Side-chain replacements in a minibinder for the transcriptional repressor NrdR

Target, NrdR: MQCPRCKHKNSKVLESRTTQEDHAIRRRRECLSCHFRFSTYEQVEILDLSVIKRDGRREPYYFEKLYNGIVKAFEKRPDTEKDIRRFAESIERDIHKKAKGGEVKSSEIGAIVIKRLKRKDPVAYLRFASVYLQFQDIKDFEEAINVFPNYKIQNKKTINN

Starting binder: MEMLIVQSDKGERLLFIKFDGKDFAAIFLLPPDAKEEIIEKVAKFLQEQVANAGSEEEAREIAKRYEKIGFEELEESYEEYVKSR

Modelled complex:
Amino acid sequence: MQCPRCKHKNSKVLESRTTQEDHAIRRRRECLSCHFRFSTYEQVEILDLSVIKRDGRREPYYFEKLYNGIVKAFEKRPDTEKDIRRFAESIERDIHKKAKGGEVKSSEIGAIVIKRLKRKDPVAYLRFASVYLQFQDIKDFEEAINVFPNYKIQNKKTINN
Amino acid sequence: MEMLIVQSDKGERLLFIKFDGKDFAAIFLLPPDAKEEIIEKVAKFLQEQVANAGSEEEAREIAKRYEKIGFEELEESYEEYVKSR
């Protein structure tokens, strides 16, 4: 790790702390040449995960793609961007646990997300599930809602021209 | 079209709309005090927008756009439509 002041390659670690999110280590360092003090972050990178699509195609896994899909489900929900990102990061860890040989099916990712959303926020769950499970009619929606005993049908109507 | 309104024990309400002749639907989080009469009129307005689209792709984009911006914005569009007639 080069010193940002003098470019010397060696420094000593003065202190190490995990972040509040437990995903990175912050280290306080001192250059062995010029004694300049600076901080570094060490983060886990999970780079070699491939997603197997329903048609058999393979594509690289991108956290931002997962995150963006989840954010849509939380439109108008009270959770902050920070809360939603932290939630998506916990899902990413579950995805890695499911992966075998650096691969995971897109269907497995969806199942993990749905399971986590069901416990987290029923509204977000229903939004995500309607797209992911391709709800076609009222019956699909009723079946999804029956999983939640705290939801009641207020009105069901067919409105003709 | 078919519509379904559900309510949670915390008072949150969802509106599900199944559009006639389409293979997609829309889901809205309703304001807690939205009146059912207004909900029906607004839902019918969206059905008309979807039905009158120039293509299936345009119809789907209309539904997606309103679903993203929410029921209150859709209601405002309905109100503007009524005033322009």

All structures and outcomes here come from comparing computed models, and none is measured.

How would binding to NrdR shift if the binder took on p.Glu2Lys? It is predicted not to shift. In the binder's first strand, Glu2 rests against target Ile138. Lysine keeps that contact, touches target Thr158 and forms a salt bridge with target Asp137, while elsewhere binder Lys64 comes near the like-charged target Lys72. With no net gain, the starting design remains the current lead.

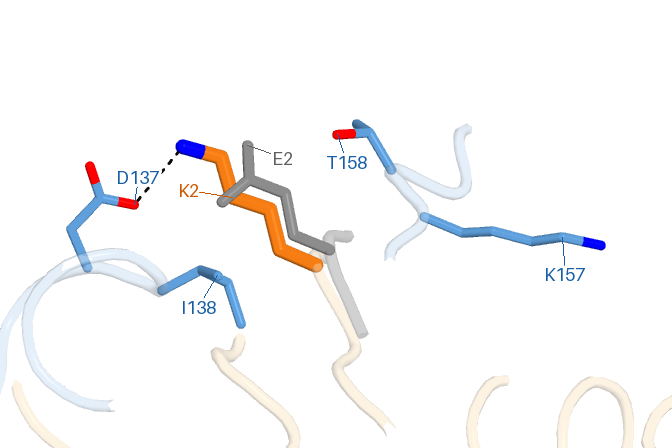
The p.Glu2Lys site, with the old side chain gray, the new one orange, and target Asp137, Ile138 and Thr158 blue. The close-ups each come from a single predicted structure, whose polar contacts are dashed; the text follows the consensus of the predictions, so the two can differ.

Where does the p.Ser8Asn variant land relative to the current lead? On par, by prediction. Serine at this first-strand position lies against target Tyr151, and the longer asparagine adds a hydrogen bond to it. That bond alone seems worth little, and the replacement is set aside.

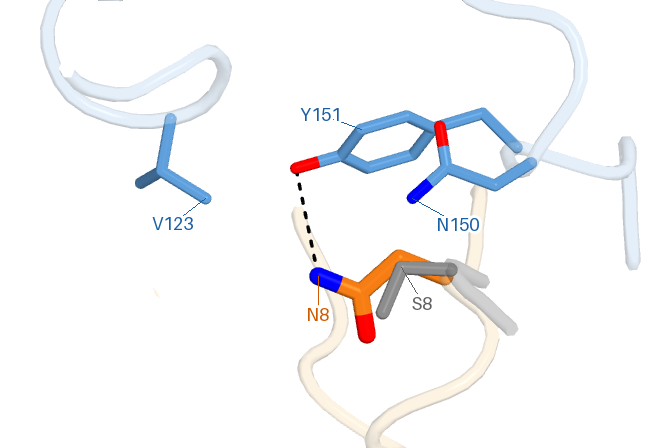
The p.Ser8Asn site with target Val123, Asn150 and Tyr151.

Does p.Phe16Lys raise predicted binding? It doesn't; it lowers it sharply. Phe16, in the binder's second strand, sits against target Ile138 and Phe141. The lysine variant cannot be placed reliably on the target and is dropped. A likely reason is the cost of burying a charge against two hydrophobic side chains.

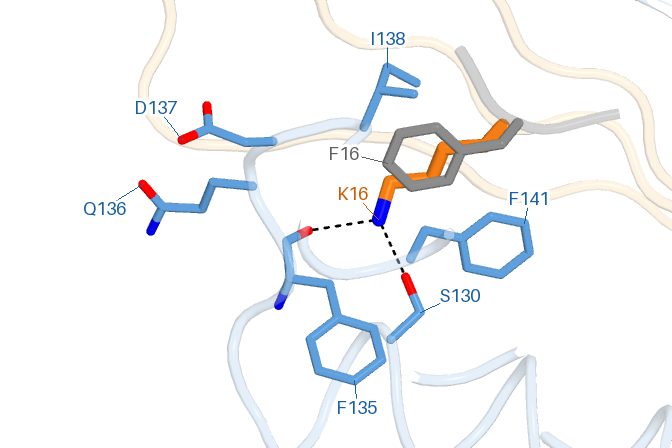
The p.Phe16Lys site with target Phe135, Ile138 and Phe141.

What happens to binding when the binder carries p.Met3Val? It is expected to stay level. In the first strand, either residue touches target Ile159 and makes a backbone hydrogen bond with target Lys157. Such strand pairing plausibly depends little on the side chain. Methionine stays.

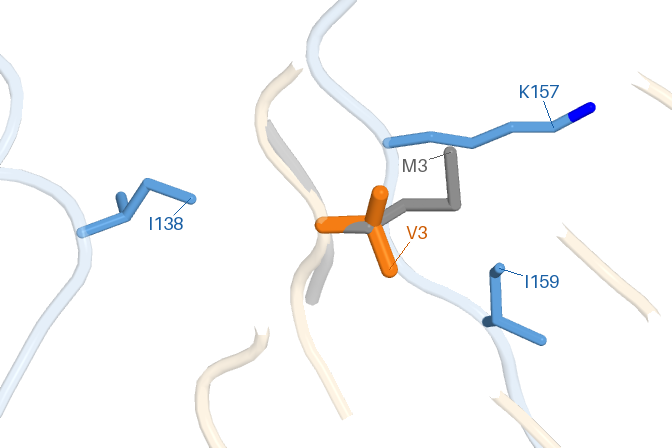
The p.Met3Val site with target Lys157 and Ile159.

How would binding shift with p.Glu12Gly? It is predicted to weaken. Glu12, in the binder's second strand, forms a salt bridge with target Arg77, whereas the glycine variant gives no dependable complex. Glycine removes the charge and may also loosen the strand, so the salt bridge need not be the explanation. Glutamate is retained.

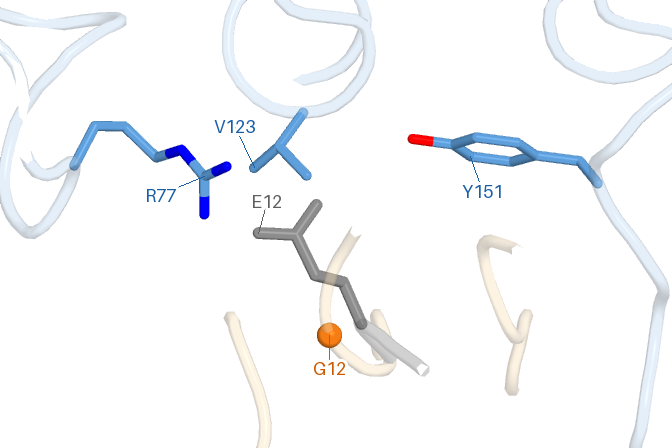
The p.Glu12Gly site with target Arg77, Val123 and Tyr151.

Where does a variant combining p.Glu2Lys, p.Gln7Leu and p.Lys18Leu land against the current lead? Below it, in the models. Binder Lys2 again pairs with target Asp137. In the first strand, Leu7 keeps the backbone bond to target Lys152 but loses glutamine's hydrogen bond to target Gln154. In the second, Leu18 still touches target Gln136 and Asp137 and adds Ile138 and Phe141.

Neighbouring contacts come and go, and binder Asp9 loses its backbone bond to target Asn150. The lost hydrogen bonds may outweigh the added packing, but no single replacement can be blamed, and none is kept.

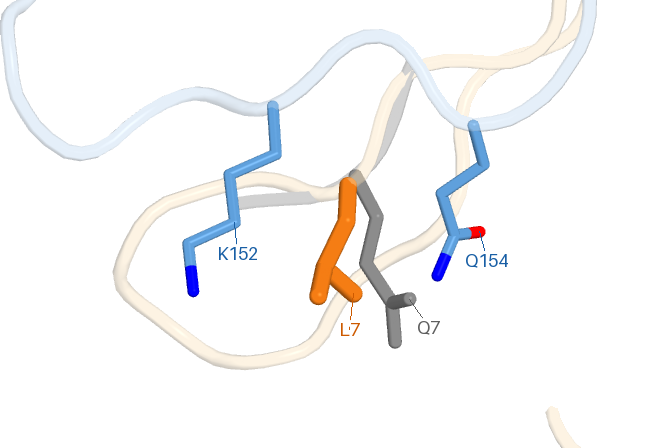
The p.Gln7Leu site with target Lys152 and Gln154.

Does p.Met3Phe raise binding? It doesn't; computed binding is flat. Phenylalanine preserves methionine's contacts and also leans on target Lys157, while binder Glu2 gains a hydrogen bond to target Thr158. Extra bulk here appears tolerated but unrewarded, so the current lead stands.

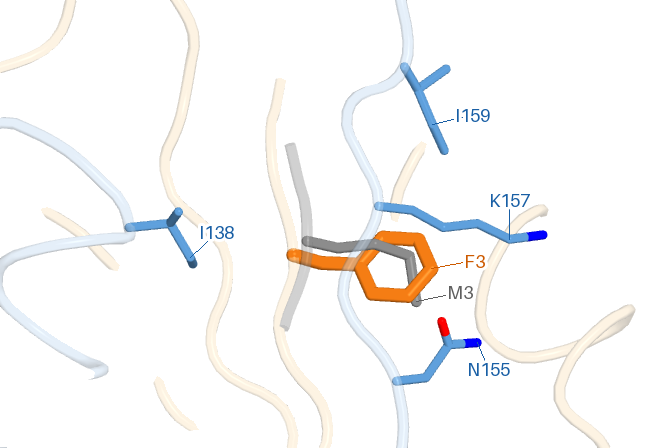
The p.Met3Phe site with target Asn155, Lys157 and Ile159.

What happens to binding when the binder carries p.Ile27Leu? Modelled binding stays level. Ile27, in the binder's third strand, meets target Leu126 and Phe141. Leucine keeps both and reaches target Arg127, though binder Val6 loses touch with target Tyr151. These equally sized hydrophobic residues seem interchangeable here, and isoleucine stays.

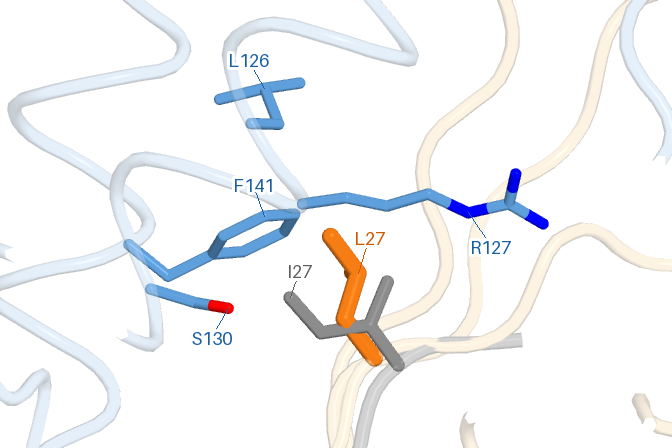
The p.Ile27Leu site with target Leu126, Arg127 and Phe141.

How would binding shift if the binder took on p.Ser8Asn, p.Phe16Thr and p.Leu29Pro together? It is predicted to strengthen, and this variant becomes the current lead. Binder Asn8 adds its hydrogen bond to target Tyr151. Binder Thr16 keeps phenylalanine's contacts with target Ile138 and Phe141, suggesting that this patch accepts a smaller, uncharged residue. In the third strand, Pro29 grazes target Lys76, Arg77 and Arg127 as leucine does, and now Val123 too.

Elsewhere, binder Ala25 meets target Phe141, the backbone of binder Ile27 bonds to target Arg127, and binder Glu12 gives up its salt bridge. The sheet may be settling differently against the target. Since p.Ser8Asn alone is neutral, the gain probably needs at least one of the other replacements, but their shares are unknown.

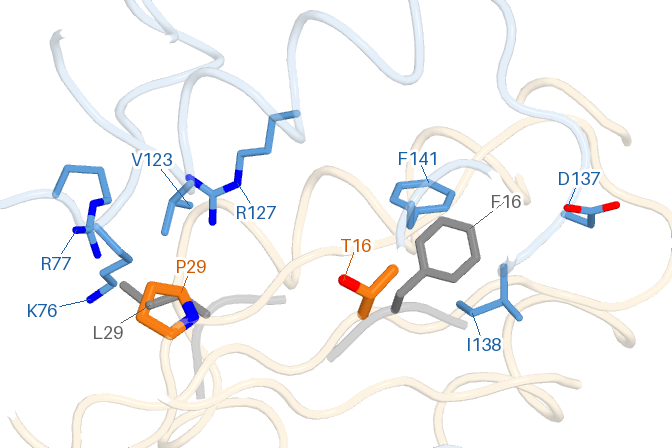
The p.Phe16Thr and p.Leu29Pro sites with target Lys76, Arg77, Val123, Arg127, Ile138 and Phe141.

Where does the p.Met3Ile variant land relative to the current lead? On par, as computed, so it is not adopted. Isoleucine retains the backbone bond to target Lys157 and the contact with target Ile159. As with valine and phenylalanine, the exact hydrophobic shape seems unimportant.

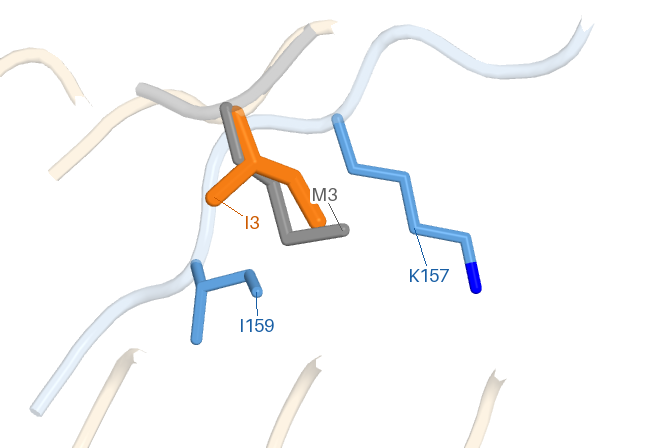
The p.Met3Ile site with target Lys157 and Ile159.

Do p.Met1Leu, p.Leu4Ala and p.Glu36Lys together raise predicted binding? They don't; they lower it greatly. In the current lead, Met1 pairs with the backbone of target Ile159, and Leu4, also in the first strand, nestles among target Ile138, Phe141, Glu142, Ile153 and Lys156. Glu36, in the binder's first helix, hydrogen-bonds to target Asn155.

The variant has no trustworthy bound arrangement and is discarded. Alanine could leave a hydrophobic cavity, and the charge reversal could disturb the helix's contact, but the three effects cannot be separated.

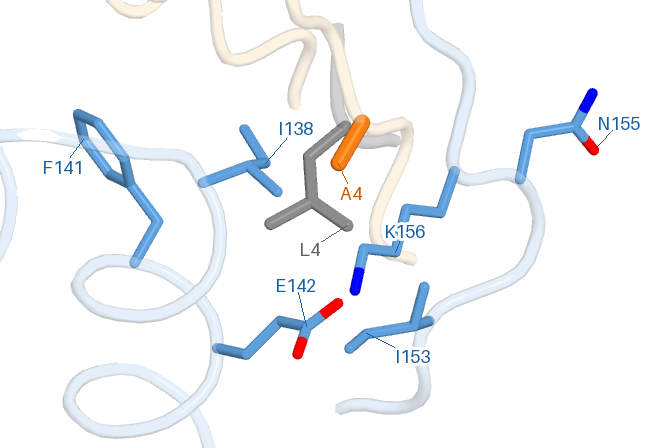
The p.Leu4Ala site with target Ile138, Phe141, Glu142, Ile153 and Lys156.

What happens to binding when the binder carries p.Ile27Tyr? It is expected to deteriorate severely. Binder Ile27 now fits against target Leu126, Arg127 and Phe141, and with tyrosine the binder's placement becomes uncertain. Given the earlier tolerance of leucine, the large ring and its polar hydroxyl probably do not suit this space. Isoleucine is kept.

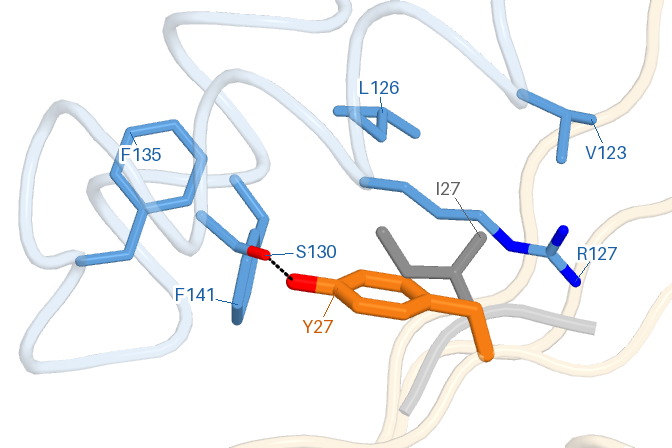
The p.Ile27Tyr site with target Leu126, Arg127, Ser130 and Phe141.

How would binding shift with p.Val6Leu? Predicted binding strengthens, and the replacement joins the current lead. Valine in the first strand touches target Ile145, Tyr151, Lys152 and Ile153, whereas leucine touches only the two isoleucines. Meanwhile, binder Asn8 meets target Asn150 and binder Glu36 hydrogen-bonds to target Gln154. Leucine's longer reach may give a snugger hydrophobic fit, although its own contacts do not explain the gain.

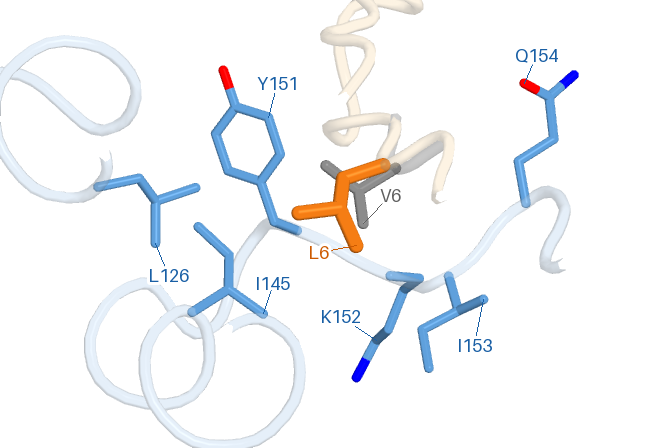
The p.Val6Leu site with target Ile145, Tyr151, Lys152 and Ile153.

Where does the p.Leu14Ile variant land relative to the current lead? Above it, by prediction, so it is carried forward. Leu14, in the binder's second strand, contacts target Pro122, Val123, Leu126 and Tyr151. Isoleucine keeps all but Leu126, and binder Pro29 settles against target Val123. Branching close to the backbone suits strands, which may help this part of the sheet sit well.

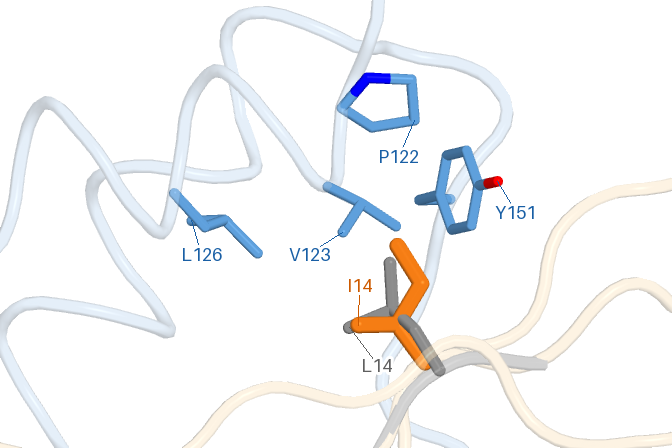
The p.Leu14Ile site with target Pro122, Val123, Leu126 and Tyr151.

Does combining p.Asp9Phe, p.Lys68Tyr and p.Gly70Leu raise modelled binding? It doesn't; it lowers it steeply. In the current lead, loop residue Asp9 makes a backbone bond with target Asn150, Lys68 in the second helix touches target Glu75, and loop residue Gly70 just brushes target Lys76. The variant yields no convincing complex and is not kept. Bulky hydrophobic groups may suit these polar neighbours poorly, or the loop may need glycine's flexibility, but the cause is unresolved.

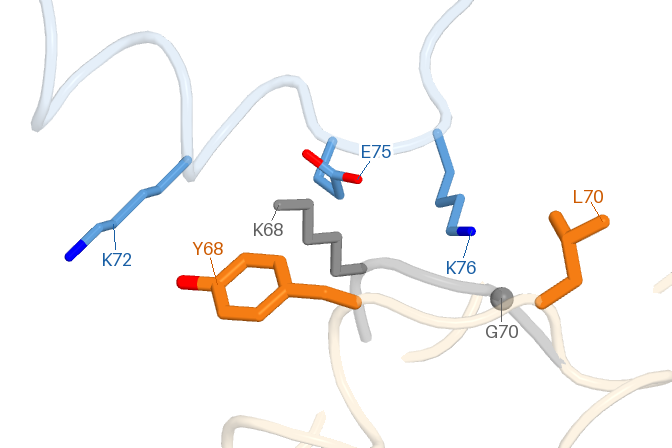
The p.Lys68Tyr and p.Gly70Leu sites with target Lys72, Glu75 and Lys76.

The best design overall carries p.Val6Leu, p.Ser8Asn, p.Leu14Ile, p.Phe16Thr and p.Leu29Pro. It is predicted to bind far better than the starting design, with a confidently modelled interface.

Final binder: MEMLILQNDKGERILTIKFDGKDFAAIFPLPPDAKEEIIEKVAKFLQEQVANAGSEEEAREIAKRYEKIGFEELEESYEEYVKSR

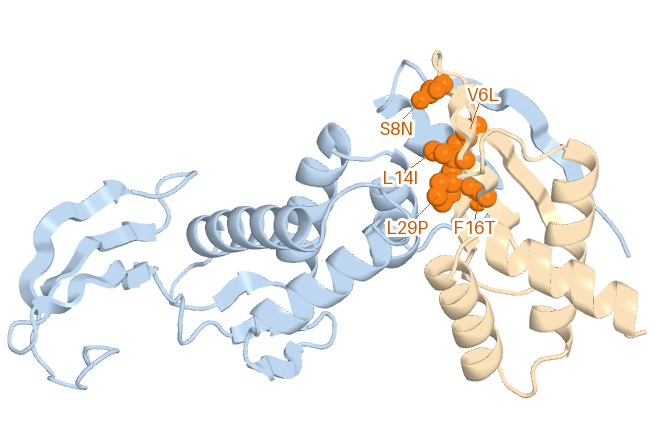
The whole final complex, with NrdR pale blue, the binder pale orange and side chains that differ from the start as orange spheres.

The predictions favor a binder whose first strand and following loop, positions 1 to 9, pair backbone to backbone with the target from Asn150 to Ile159. They also favor hydrophobic side chains over target Val123, Leu126, Ile138, Phe141, Ile145 and Ile153: leucine at binder positions 4 and 6, isoleucine at 14, and isoleucine or leucine at 27. Position 16 accepts uncharged phenylalanine or threonine, the latter tested only alongside binder Asn8 and Pro29, while position 3 takes varied hydrophobic residues. Around this core, the favored binder keeps polar Gln7, Asn8, Lys18, Glu36 and Glu40 against polar target residues.

The models argue against lysine at binder position 16, tyrosine at 27 and glycine at 12. On the less direct evidence of combined replacements, they also discourage shrinking binder Leu4, reversing the charge at 36, and putting large hydrophobic residues at 7, 9, 18, 68 or 70.